Substitutions in a minibinder against 5-carboxymethyl-2-hydroxymuconate Delta-isomerase

The target is 5-carboxymethyl-2-hydroxymuconate Delta-isomerase from Cohaesibacter.

Target sequence: MPHMIITYAREIEDKTDIKALVKSVWDTAEKSGLFTPAAIKSRALPVDAFVTGGTYKPFVHIDAKMFAGRTVEQKQTLIAALRETVSAAVGSGVSVSVEAIDMDKACYTKN

Starting binder sequence: GLSPEELQDAANNVAEELQYAFWKSEEALREFYRELEEFLKTLPGSQARFIRREVEIQFRRFERARAAGDALARRRLNQ

Backbone model:
């Protein structure tokens, strides 16, 4: 834990290297200093069907899932950095949003 | 003792437990170190030192990140 889950409009693949984007999101999470590097997982999921504001503007959204305990300010610094990382990769024509999501450790397990 | 792969896995798992404890509370952090010392007693001295070093590195990273967040919060209160 944490999990950086990227949901993206499929069409951004035309101009964006998705593997590079996934790596850049991982790097940004690591650089934040909030997480043990070996525990960070980053992935991307394409979306083929979407509607945005009636214009079909493409989008990228990150769910940044982590254990509770960090302050709002720490989370704000992280999600701002993630938004900047994605915006730089996809350009101004893409809607970018990020949410920090606290998880309960009692409801999480891994090997 | 542990194989090299097992030692690295143990260090990673311990560092992940530190991550949870550090951000949760001072009490969780004290309990983490108590459990860490019990675990390290089961290892050869060189392996115990390796894990302690990895924990120290991660702890300092978390401290720096906490300090950065505190400074930002202080600036917002002063605006």

All structures here, and all verdicts on whether binding rises, falls or holds, are computed rather than measured.

Would E35R be expected to make the starting binder worse or better at binding the target?

Result: Neither, by prediction. Position 35 lies in the binder's second helix, where neither glutamate nor arginine keeps a steady contact with the target, which probably explains why reversing the charge matters so little. The starting binder remains the working design.

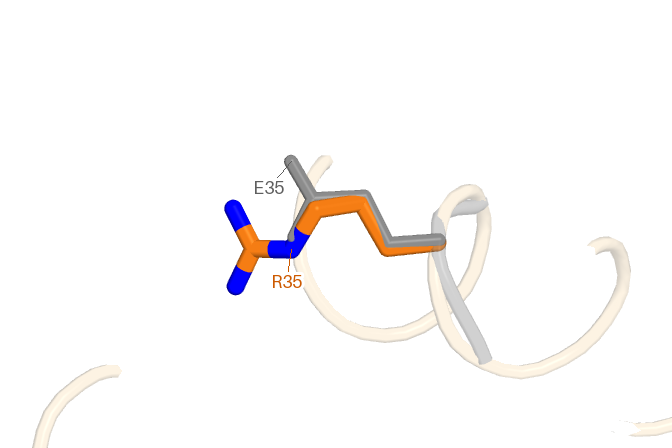
E35R, with no target residue near enough to draw; in the close-ups the old side chain is gray, the new one orange and target residues blue. The close-ups each come from a single predicted structure, whose polar contacts are dashed; the text counts only contacts that most of the models share.

Can you say whether Q19M raises predicted binding?

Result: It doesn't; it lowers it sharply. Q19, in the binder's first helix, hydrogen-bonds to the backbone of target M1 and T36 and rests against F35. Methionine lacks the amide for those bonds, which may contribute, but the variant cannot be placed reliably on the target, so the cause is uncertain. Q19 stays.

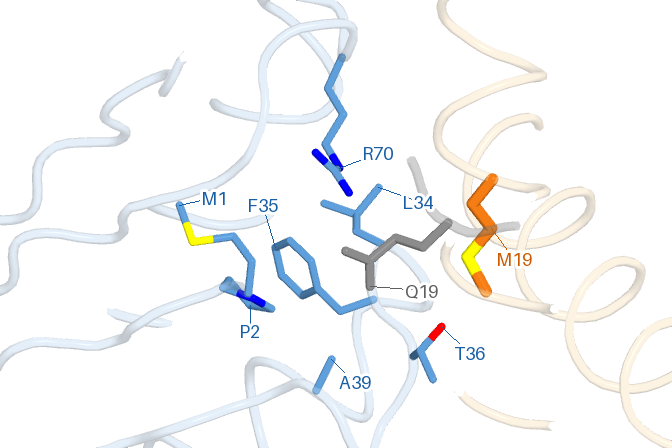
Q19M laid onto the earlier design's pose, with target M1, F35 and T36 among the residues drawn.

Could A15L cost the binder some of its grip on the target?

Result: No, the modelled grip tightens. Alanine and leucine at this first-helix position both touch target T36 and hydrogen-bond to it through the binder's backbone. Binder E16 loses its bond to the backbone of target M1, so the contacts alone don't explain the gain, though leucine may cover T36 more fully. A15L joins the working design.

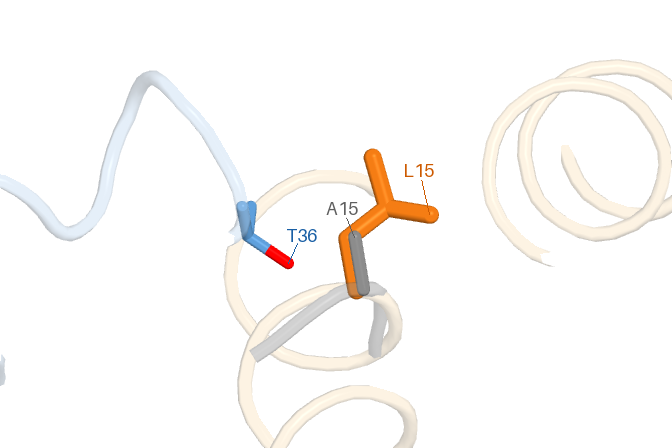
A15L beside target T36.

How does predicted binding shift, if at all, with Q19E?

Result: It shifts downward. Glutamate has nearly the shape of glutamine but is charged and cannot donate a hydrogen bond, which may suit it poorly to a spot against target F35 and the backbone of M1 and T36. That is tentative, since the variant yields no trustworthy bound structure. The working design keeps Q19.

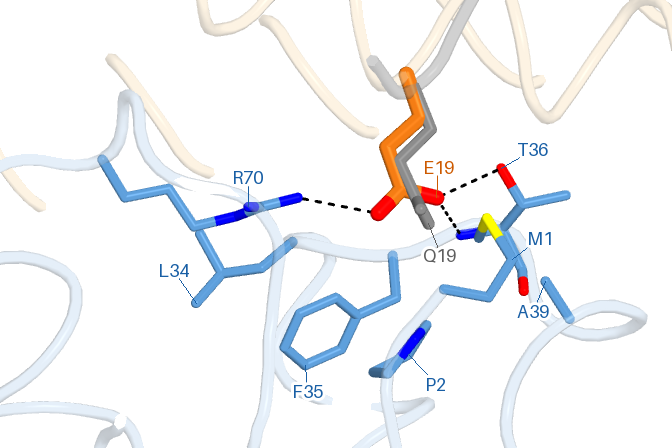
Q19E with target M1, F35, T36 and their neighbors.

Hypothetically, would Q58N make this binder worse or better at binding?

Result: Worse, by prediction. Q58, in the binder's third helix, only grazes target F35, T36 and P37, and the shorter asparagine grazes just the last two. Binder R61 gains contact with P37, while binder Q19 stops packing against T36. These small changes offer no clear explanation, and the substitution is dropped.

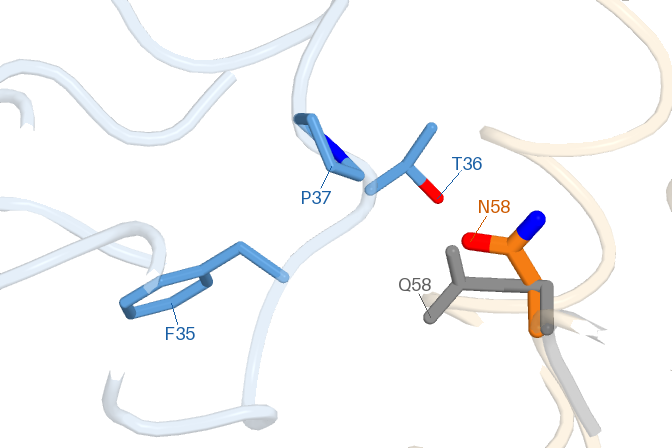
Q58N near target F35, T36 and P37.

Does Q19M raise predicted binding when made in the working design that carries L15?

Result: It doesn't; binding is about flat. Methionine gives up the hydrogen bonds to target M1 and T36 but keeps glutamine's packing against F35 and T36. Perhaps L15 supports the interface enough to make those bonds dispensable. The same substitution was very costly in the starting binder, so an outcome can depend on the surrounding sequence. Q19 is retained.

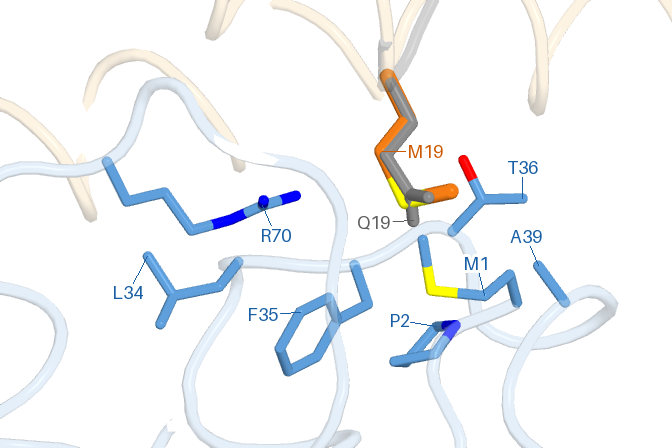
Q19M with target M1, F35, T36 and nearby residues.

Could R76K loosen the binder's grip?

Result: No, the predicted grip stays much as before. Binder R76, in the third helix, hydrogen-bonds to target Q76, and lysine does the same. Either long, positively charged donor seems adequate here. The working design is unchanged.

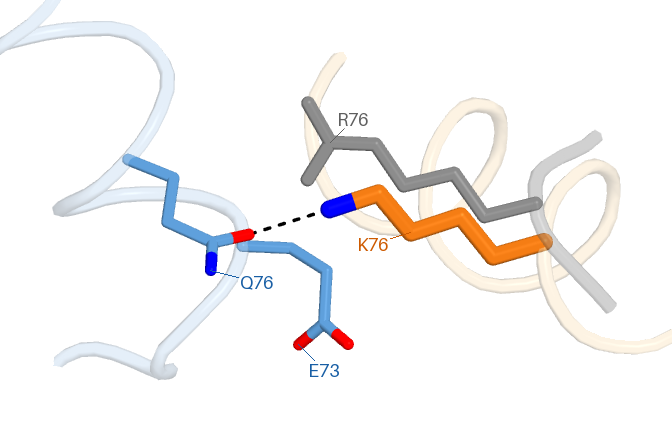
Binder R76K beside target E73 and Q76.

Can you tell how computed binding shifts, if at all, with Y20D?

Result: It shifts upward. Y20, in the binder's first helix, lies against target F67 and K105. Aspartate keeps both contacts and adds a salt bridge to K105, and binder E16 regains its bond to the backbone of target M1. Pairing with the lysine's positive charge appears to be worth more than the bulk of a ring. Y20D is carried forward.

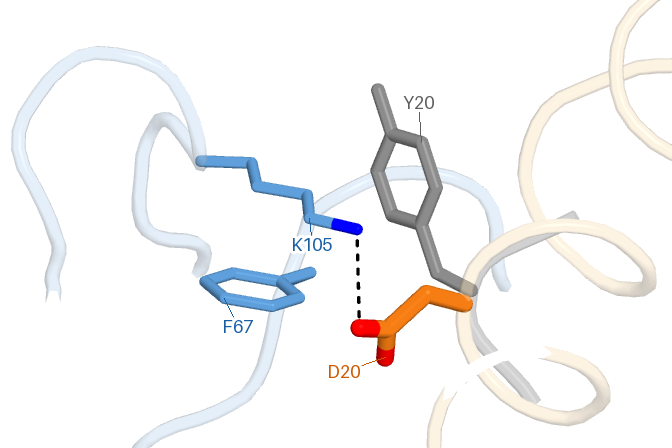
Y20D with target F67 and K105.

Would G69Y make the binder worse or better at binding, according to the prediction?

Result: Far better. Binder G69, in the third helix, has no side chain and only brushes target E73 and Q74. Tyrosine packs against L34, Q74 and T77 and hydrogen-bonds to the backbone of S32. Its ring probably fills vacant space while its hydroxyl reaches a polar partner. The gain comes even though binder F62 loses contact with target L34 and binder R76 loses its bond to target Q76. G69Y enters the working design.

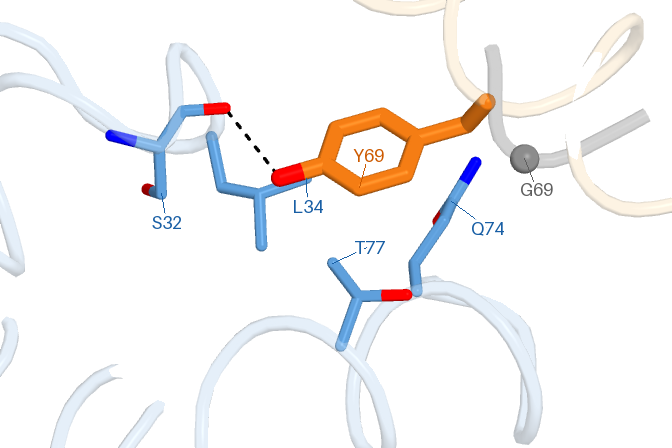
Binder G69Y among target S32, L34, Q74 and T77.

Can you say whether E16D raises predicted binding?

Result: It doesn't; it lowers it greatly. E16, in the binder's first helix, hydrogen-bonds to the backbone of target M1, packs against A39 and K110, and forms a salt bridge with K110. Aspartate, one carbon shorter, keeps only the salt bridge, and binder N12 also loses touch with target A38. This site seems to need reach as well as charge, so E16 stays.

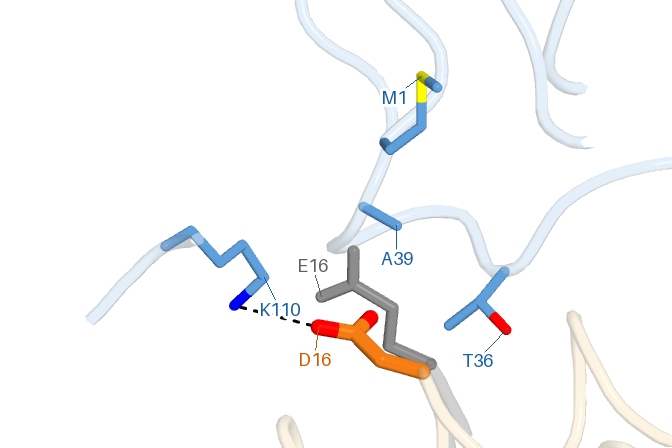
E16D with target M1, T36, A39 and K110.

Could F62L cost the binder some of its grip?

Result: Yes, the modelled grip loosens a great deal. F62, in the binder's third helix, sits against target G33 and F35, whereas leucine hardly reaches G33. Elsewhere, binder N13, Q19 and R61 gain hydrogen bonds to target K110, T36 and the backbone of E30 respectively, and binder D20 stops packing against K105. The extra bonds apparently cannot replace a broad aromatic face. F62 is kept.

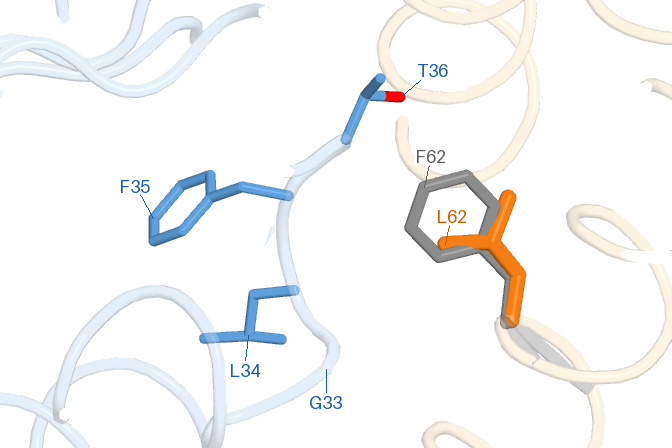
F62L beside target G33, L34, F35 and T36.

Which way, if either, does predicted binding shift with L15I?

Result: It shifts downward. Isoleucine still touches target T36, but the backbone hydrogen bond to that residue disappears, as does the contact of binder F62 with target G33. Unlike alanine and leucine, which both support the bond, isoleucine branches right next to the backbone and may hinder the helix's close approach. L15 remains.

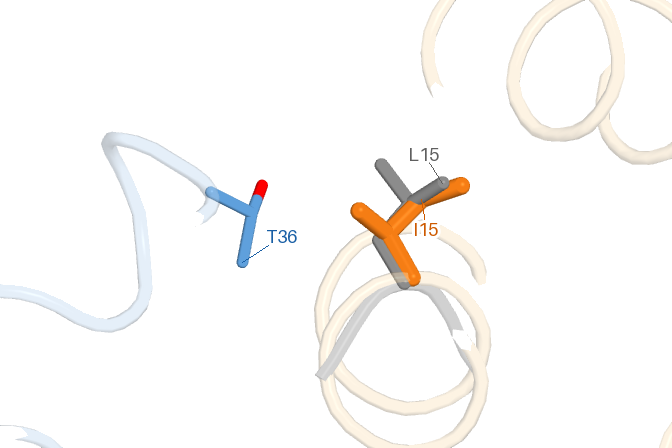
L15I next to target T36.

Hypothetically, would F62Y leave this binder worse or better at binding?

Result: Worse, by prediction. Tyrosine retains the contacts with target G33 and F35, adds L34, and forms hydrogen bonds to T36, including its backbone, while binder N12 loses contact with target A38. These mostly richer contacts don't account for the decline, although burying a hydroxyl may cost more than its bonds return. The working design keeps phenylalanine.

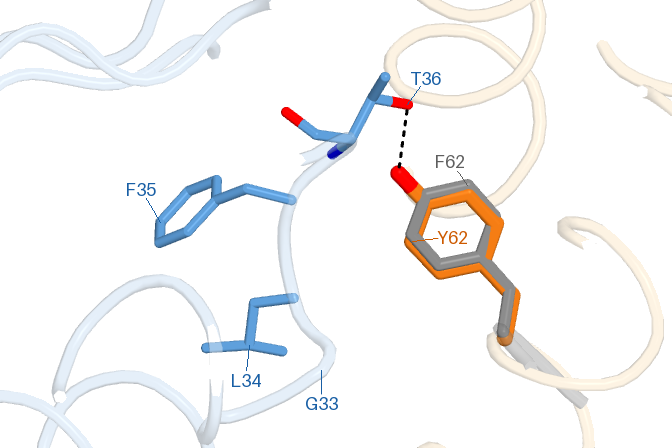
F62Y with target G33, L34, F35 and T36.

Is D20P predicted to raise binding?

Result: No, it lowers it. Proline still touches target F67 and K105 but cannot form the salt bridge. Binder E16 also loses its bond to target M1, and binder Q19 and F62 lose packing against target T36 and G33 respectively. Proline tends to distort helices, which could explain why the losses spread beyond position 20. D20 stays.

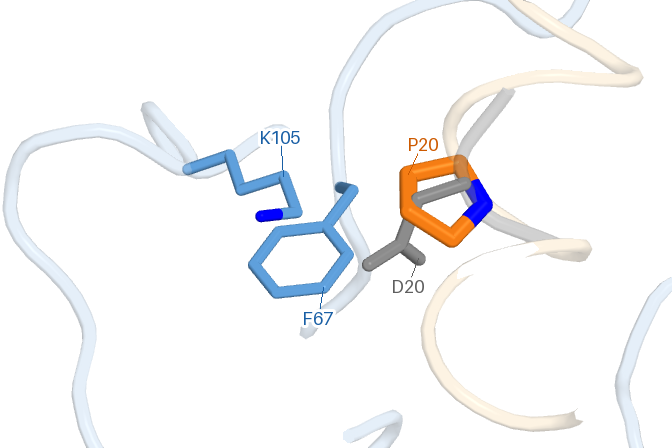
D20P beside target F67 and K105.

Could E17A weaken the binder's hold on the target?

Result: No, the computed hold is about the same. E17, in the binder's first helix, forms a salt bridge with target K105, while alanine makes no lasting contact. Binder D20 stops packing against K105 but keeps its own salt bridge, which may make a second acid redundant. The substitution is not adopted.

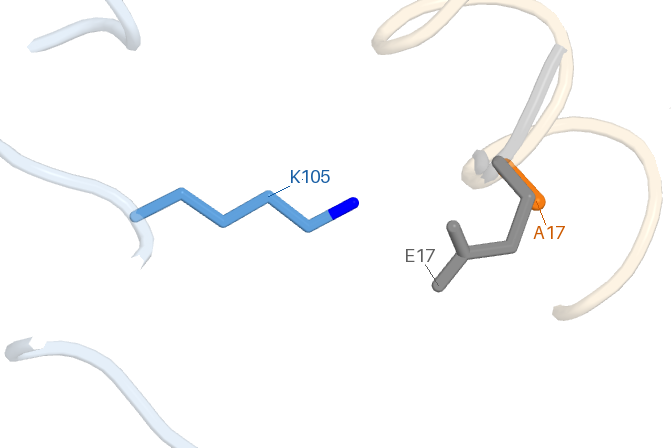
E17A near target K105.

How does modelled binding shift, if at all, with Y69S?

Result: It shifts downward. Serine touches and hydrogen-bonds to target Q74, but gives up the tyrosine's bond to S32 and its packing against L34 and T77. Binder F62 regains contact with L34. A hydroxyl without the ring's reach and surface seems insufficient, and Y69 is retained.

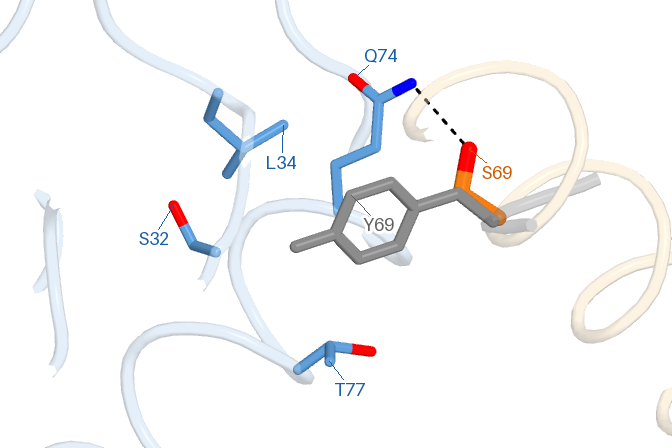
Binder Y69S with target S32, L34, Q74 and T77.

Would A65G be expected to make binding worse or better?

Result: Far worse, by prediction. A65, in the binder's third helix, nestles against target G33, and glycine leaves no stable contact there. Losing the methyl group probably opens a gap, and glycine's flexibility may also weaken the helix that carries binder F62 and Y69. A65 stays.

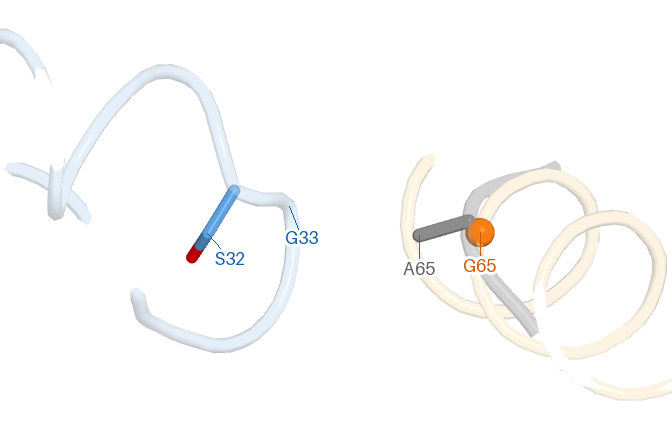
A65G next to target S32 and G33.

Can you say whether Q19T raises predicted binding?

Result: It doesn't; it lowers it sharply. Threonine makes a hydrogen bond to target T36 but loses glutamine's backbone bonds to M1 and T36 and its packing against F35 and T36. Binder N12 also parts from target A38. Since methionine was tolerated alongside L15 without those bonds, threonine's short reach is the likelier problem. The working design keeps Q19.

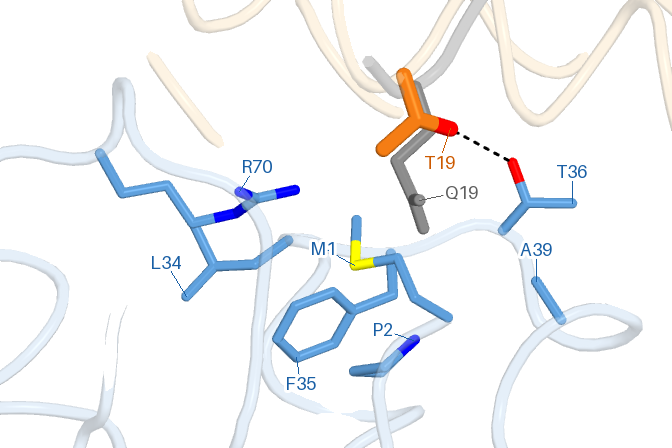
Q19T with target M1, F35, T36 and surrounding residues.

The best design overall carries A15L, Y20D and G69Y. It is predicted to bind far better than the starting binder, and its interface is modelled with confidence.

Final sequence: GLSPEELQDAANNVLEELQDAFWKSEEALREFYRELEEFLKTLPGSQARFIRREVEIQFRRFERARAAYDALARRRLNQ

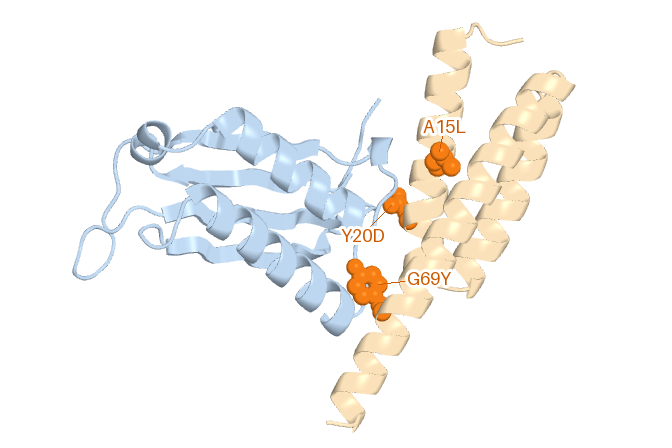
The final complex, with the target in pale blue, the binder in pale orange and side chains that differ from the start as orange spheres.

The predictions favor a binder whose first and third helices fit closely around the target's stretch from S32 to T36. On the first helix, they favor leucine at 15 against target T36, a full-length glutamate at 16 reaching M1 and K110, and aspartate at 20 pairing with K105. Position 19 seems to need a long, uncharged side chain, with glutamine the safest choice. Binder W23 contacts target L34, R70 and Q74, but was never varied. On the third helix, they favor phenylalanine at 62 against target G33 and F35, alanine at 65 against G33, and tyrosine at 69 spanning S32, L34, Q74 and T77. Binder positions 17, 35 and 76 tolerate the substitutions tried.

The predictions argue against shorter side chains at binder positions 16, 19, 58, 62, 65 and 69, and against isoleucine at 15, glutamate at 19, proline at 20 and tyrosine at 62. Extra hydrogen bonds alone do not ensure better predicted binding to this target, which appears to reward reach and close fit.